Nanobody substitutions against an integron protein

The target is an integron protein from an unclassified Methylobacterium, possibly a single domain of it: MNVPILMRGAIGEDACSETGKVIEVDPGIESFLPVQSGPGETPFREIGRLHNGDAVKVCEKIGPWIGIVYGSAPLGCRTTILVPVEQAYTGPCDHGWIMARNVNIDTK

The starting nanobody binder, numbered sequentially like the target: QVQLVESGGGLVRPGGSLRLSCAASGSISSFFWMGWYRQAPGKQRELVARIFKSGFKDYADSVKGRFTISRDNAKNAVYLQMNSLKPEDTAVYYCNAIDISGTPKEYWGQGTQVTVSS

A model of the two together, with the target as the first chain:
Amino acid sequence: MNVPILMRGAIGEDACSETGKVIEVDPGIESFLPVQSGPGETPFREIGRLHNGDAVKVCEKIGPWIGIVYGSAPLGCRTTILVPVEQAYTGPCDHGWIMARNVNIDTK
Amino acid sequence: QVQLVESGGGLVRPGGSLRLSCAASGSISSFFWMGWYRQAPGKQRELVARIFKSGFKDYADSVKGRFTISRDNAKNAVYLQMNSLKPEDTAVYYCNAIDISGTPKEYWGQGTQVTVSS
């Protein structure tokens, strides 16, 4: 059961302009932060894994959960708004849900 | 605590239309989404269409342009208008909802058969 990352904004804007780093994952052997298929645990499932220091793009927030885009692709993740309607992220990078407490937002 | 009951399934020829209804036993206005999944024999259950609380609608690629989901909060119901039906649309169609206002709660109906055959 997958919850799409919804992109919102004006045409030409980056829907996921906030960036940050994963923090506060225990540093033990094979320690990782599960990326969930939706904003919660059950009935959502682990669909990916992140580690301390991994970069994420933050697209939306639902309660204590944030919808992120992460990873890389040759032509970028394509999070720029192209049409004036709310739509699901369909770009080439990974996406999913993690708790906001595990992300330190980059400041400018 | 909320029950979902589907109706409107049946037998139809290719190119035909059906309208599925899903009635909820309680308010649907707070659900994160409501929608339709389908399962054909020997296949995994797949999303067909869902409508989010925000009004955003999400469709499987195979049904875009042919199926339309709608919601009536006053009647606590969602509808799936299925046009230009193909034999590949034959499946049991399940109403589905999720509430994430607290611990996530998932609801499923019992299913309604849709058969598209000559």

All structures and outcomes here are computed, not measured, with each change judged by how a model rates the predicted interface.

What does F56V/I98L/P104V do to the starting binder?

Prediction: It ranks worse. Binder F56, in CDR2, rests against target L6 and Q87, while in CDR3, I98 meets target P43 and F44 and P104 grazes target T42 and P43. The candidate cannot be placed reliably, so its new contacts are unknown. Reshaping these nonpolar side chains may spoil their fit.

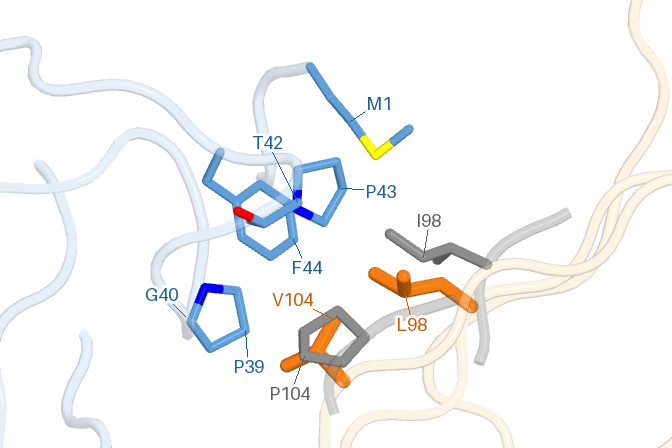
P104V and I98L near target P43 and F44, with old side chains gray, new ones orange and target residues blue. Each close-up shows one of several predicted models, with close polar atoms joined by dashes; only those that persist from model to model count as bonds in the text.

How does F52H/P104S/E106K fare?

Prediction: The calculation disfavors it, and the starting design stays. Binder F52, in CDR2, covers target P4, and E106, in CDR3, lies along target M1 and P43. With no dependable pose, a more polar ring, a freer backbone at 104 and a reversed charge are all possible causes.

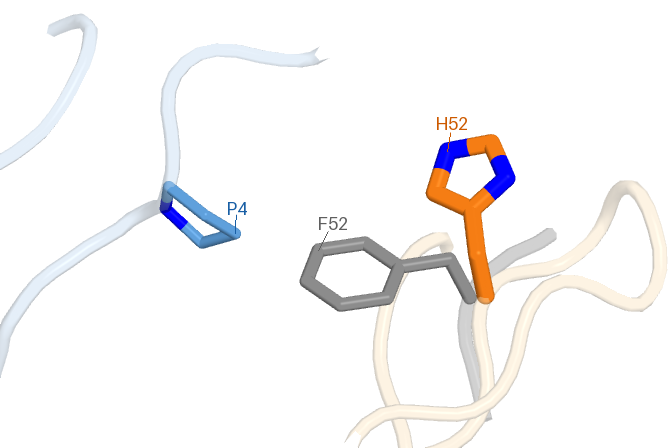
F52H near target P4, overlaid on the earlier pose.

What happens with S54K/F56Y in CDR2?

Prediction: This candidate ranks better and becomes the running best. Binder S54 only brushed target E86, but the longer, positive lysine forms salt bridges with both E86, in a loop, and E60, in a strand. Binder Y56 keeps target L6 and loses Q87. Charge pairing plausibly explains the gain, although neither substitution is tested alone.

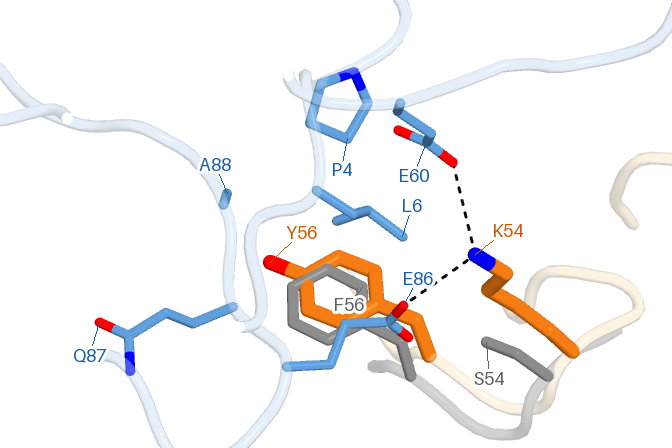
S54K and F56Y near target L6, E60, E86 and Q87.

Can the running best take W33I/R50W/I98M?

Prediction: The result ranks far worse, with no trustworthy pose. Binder W33, in CDR1, spans target M1, V3 and F44, and R50, in CDR2, hydrogen-bonds to the backbone of target N2. Isoleucine offers less surface, tryptophan is unlikely to reproduce that bond, and methionine changes the shape facing target P43 and F44.

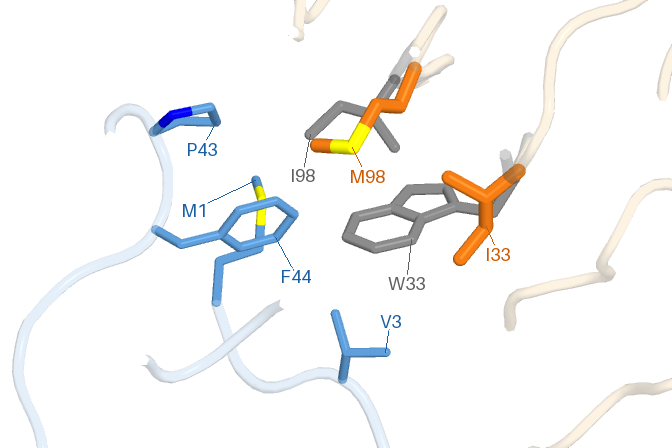
W33I and I98M near target M1, V3, P43 and F44, overlaid on the earlier pose.

What about F32E/F52P/D58E?

Prediction: It is strongly disfavored. Binder F32, in CDR1, sits against target V3, P39 and I62, a nonpolar patch where a carboxylate would probably be costly. Proline removes the ring over target P4, which binder D58, in CDR2, only skims. The model settles on no arrangement for this candidate.

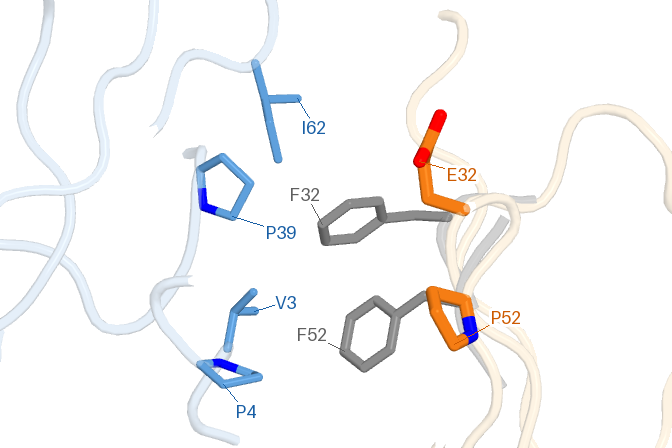
F32E and F52P near target V3, P4, P39 and I62, overlaid on the earlier pose.

How does W33R/I100P compare?

Prediction: It ranks far worse. Binder W33 and the CDR3 residue I100 both touch target F44. Arginine would bring charge to a greasy surface and proline could bend the loop, either of which might account for the uncertain pose.

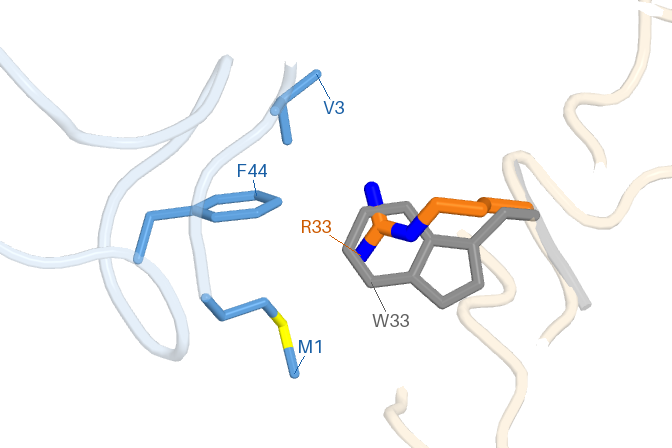
W33R near target M1, V3 and F44, overlaid on the earlier pose.

What follows from Y56S/P104Y?

Prediction: The calculation heavily disfavors the pair and yields no reliable complex. Serine is probably too short to replace binder Y56 against target L6, and tyrosine adds bulk where binder P104 just reaches target T42 and P43.

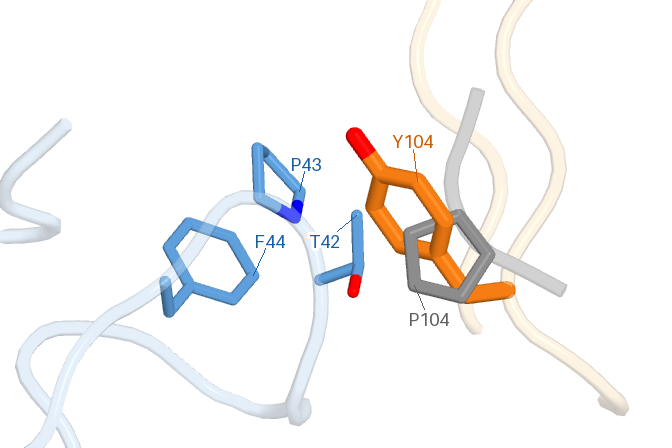
P104Y near target T42, P43 and F44.

Where does F32Y/F52L/Y56R land?

Prediction: Far below the running best. The substitutions add a hydroxyl near target V3, P39 and I62, remove the ring at target P4, and put charge beside target L6. Each could disturb a nonpolar contact, but no firm pose shows which does.

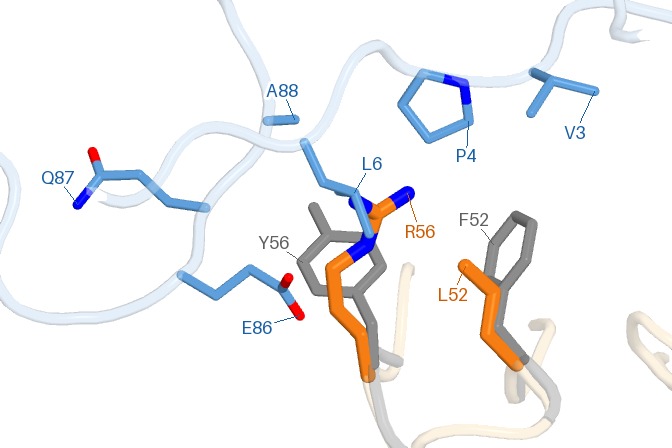
F52L and Y56R near target P4, L6 and E86, overlaid on the earlier pose.

What is the effect of D58P/I100H/P104V?

Prediction: This candidate ranks far worse and its placement is unresolved. Histidine is more polar than the isoleucine that met target F44. Adding one proline and removing another may also alter the binder's backbone at two lightly engaged positions.

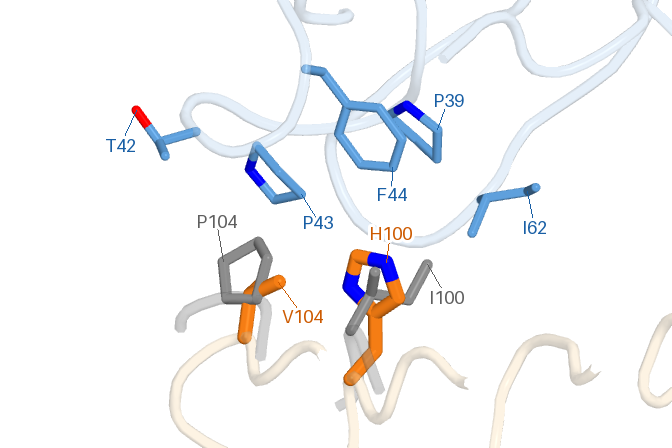
I100H and P104V near target P39, P43 and F44, overlaid on the earlier pose.

How does the calculation treat F52R/K54F?

Prediction: It strongly disfavors them, giving no credible pose. Phenylalanine cannot form binder K54's salt bridges with target E60 and E86, and arginine replaces the ring on target P4. CDR2 still has one positive and one aromatic residue at these two positions, so their placement appears to matter.

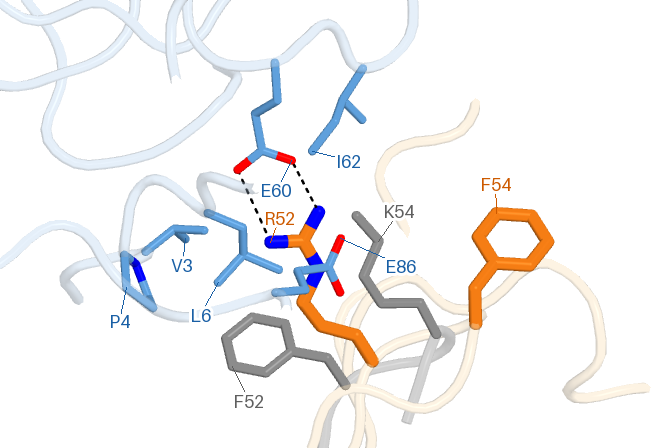
F52R and K54F near target P4, E60 and E86.

What does D58E/I98D bring?

Prediction: A far worse ranking, without a settled complex. The first substitution only lengthens an acid at the edge of the site. The second is the likelier culprit, putting charge where binder I98 met the nonpolar rings of target P43 and F44.

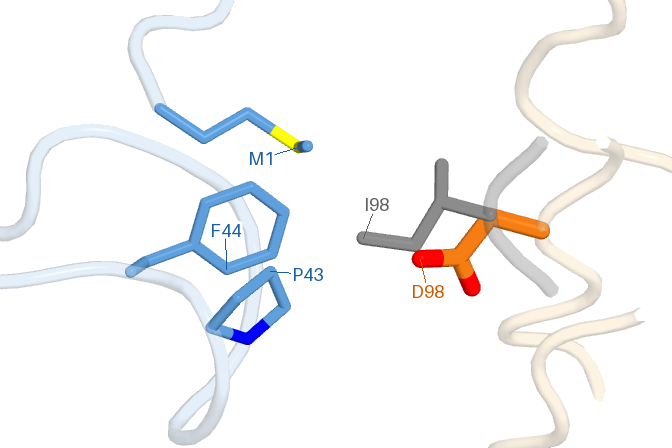
I98D near target M1, P43 and F44.

And Y56I/I100D?

Prediction: These rank far worse together, and the new contacts cannot be read. Isoleucine lacks the flat ring that binder Y56 presents to target L6, while aspartate seems a poor partner for target F44.

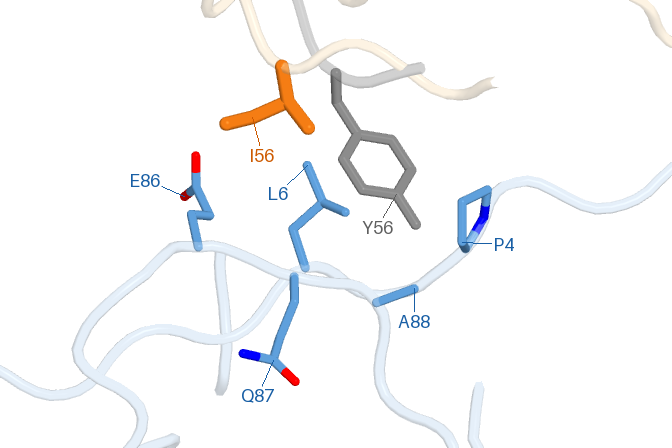
Y56I near target L6, Q87 and A88.

How does I98K/I100V/E106M in CDR3 perform?

Prediction: It is sharply disfavored, with the pose in doubt. Lysine brings charge toward target P43 and F44, valine trims the neighboring contact with F44, and methionine removes an acid beside target M1. As with aspartate, charge at binder position 98 is a suspect.

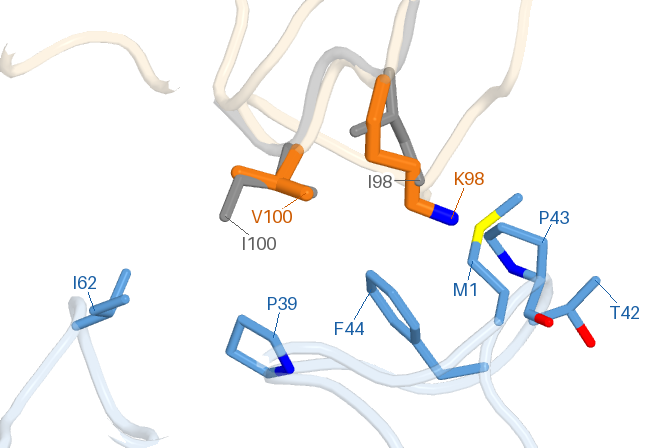
I98K and I100V near target P39, P43 and F44, overlaid on the earlier pose.

What comes of F32N/D58T/I100T?

Prediction: The candidate ranks far worse and has no convincing placement. Binder positions 32 and 100 become smaller and polar, probably a poor match for target V3, P39, I62 and F44. Position 58 had little contact to lose.

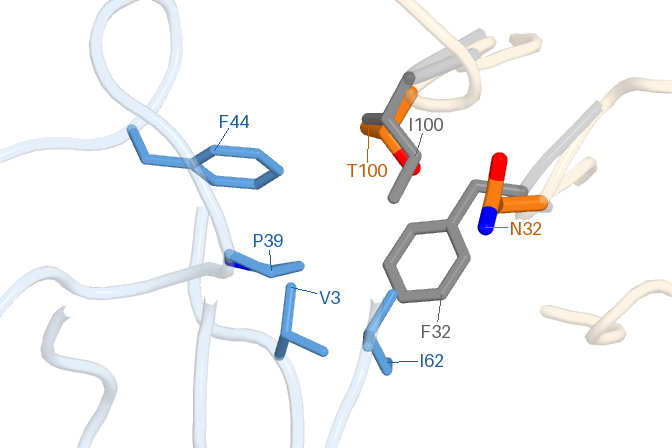
F32N and I100T near target V3, P39, F44 and I62, overlaid on the earlier pose.

Does I98F/I100L/P104V change the ranking?

Prediction: Yes, it ranks far worse, and no clear pose emerges. All three binder side chains remain nonpolar, so the target loop carrying P43 and F44 may demand a particular shape. Every candidate replacing P104 has also lost ground, though always with other substitutions present.

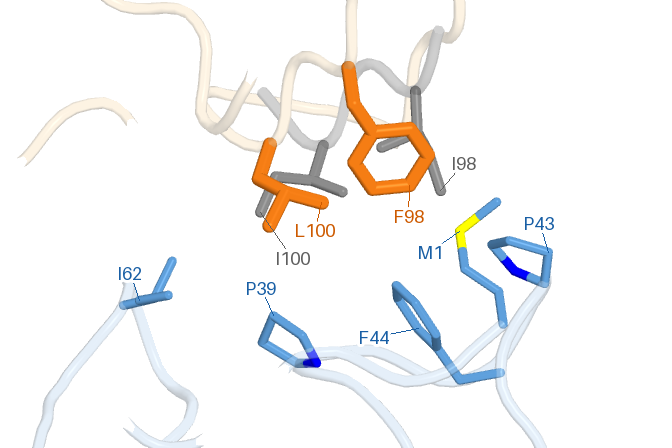
I98F and I100L near target P39, P43 and F44.

What about W33F/D58N?

Prediction: The calculation strongly disfavors this pair. Phenylalanine shrinks the ring that touched target M1, V3 and F44, and asparagine removes a charge near target P4. The pose is unreliable, and the old contacts do not explain so large a drop.

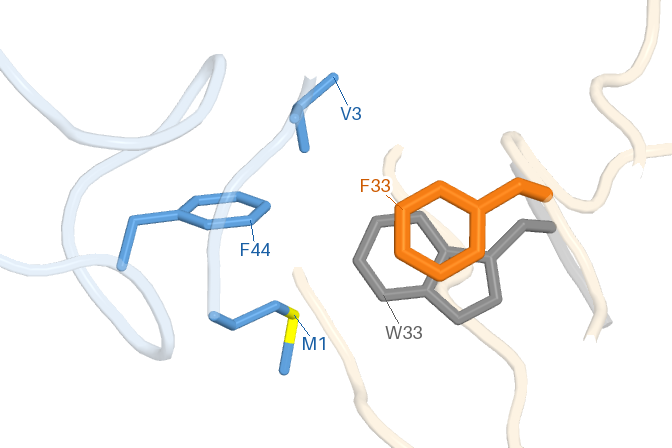
W33F near target M1, V3 and F44.

How does F32L/I100V fare?

Prediction: It ranks far better and becomes the running best, retaining S54K/F56Y. Binder L32 keeps target V3 and P39 but gives up I62, while V100 holds target F44 and adds P39. Elsewhere, binder F52 gains target L6 and Y56 gains target Q87 and A88, while binder W33 loses target F44 and K54 loses its salt bridge to target E86.

Two smaller, still nonpolar side chains may let the binder settle differently. I100V also appeared in a disfavored candidate, so its companions evidently matter, and neither substitution can take sole credit.

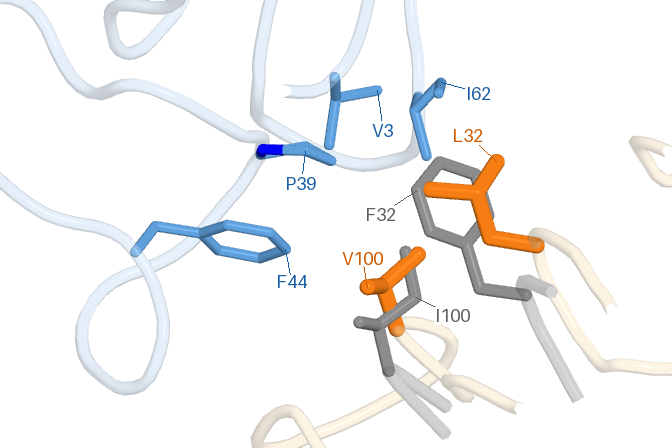
F32L and I100V near target V3, P39, F44 and I62.

What does W33F/D58E/N96M do to this running best?

Prediction: The calculation favors it, and all three substitutions are kept. Binder F33 retains target M1 but loses V3. In CDR3, N96 had no stable contact, whereas the longer, nonpolar M96 reaches target M1. Binder E58 now just brushes target P4. Methionine may make up for the smaller ring, but this is not isolated. W33F and D58E each appeared in disfavored candidates, so their effects seem to depend on context.

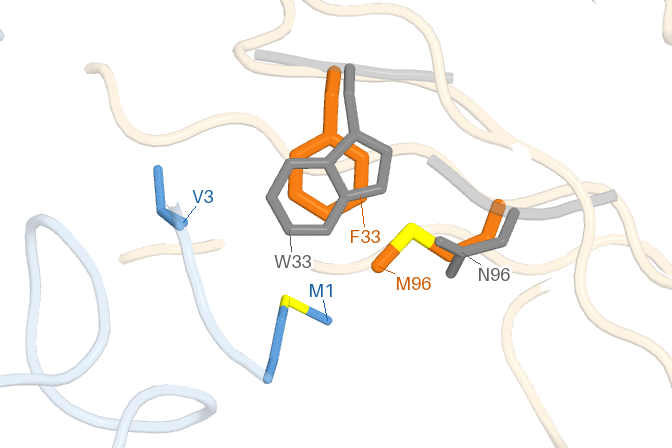
W33F and N96M near target M1 and V3.

This last candidate is the overall best. It carries F32L/W33F/S54K/F56Y/D58E/N96M/I100V, ranks far better than the start and has a confidently predicted interface: QVQLVESGGGLVRPGGSLRLSCAASGSISSFLFMGWYRQAPGKQRELVARIFKKGYKEYADSVKGRFTISRDNAKNAVYLQMNSLKPEDTAVYYCMAIDVSGTPKEYWGQGTQVTVSS

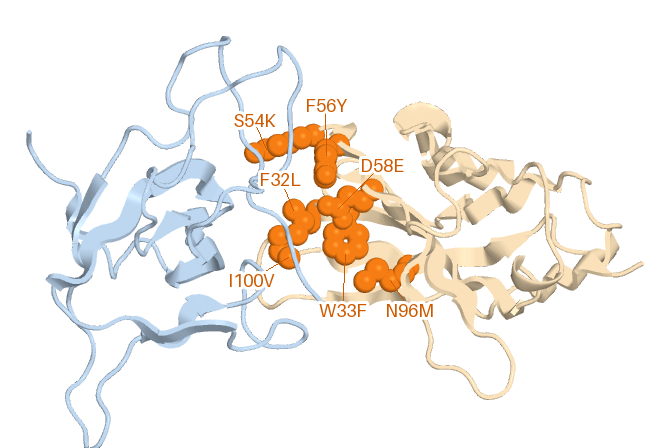
The final complex, with the target pale blue, the binder pale orange and side chains that differ from the start as orange spheres.

The predictions favor a mostly nonpolar binder surface fitted to the target's loops. Binder F33, M96, I98 and E106 surround target M1, and binder R50 hydrogen-bonds to the backbone of target N2. Modest aliphatic side chains at binder 32 and 100, with I98 and P104, cover target V3, P39, P43 and F44. Aromatic rings at binder 52 and 56 suit target P4, L6, Q87 and A88. A lysine at binder 54 pairs with target E60, though it also lies near the like charge of target R8.

The predictions disfavor candidates with charged or polar side chains at binder 32, 98 or 100, extra bulk at 98, no ring at 33, 52 or 56, or a replacement for P104. Because every substitution came with others, these preferences describe combinations more securely than single positions.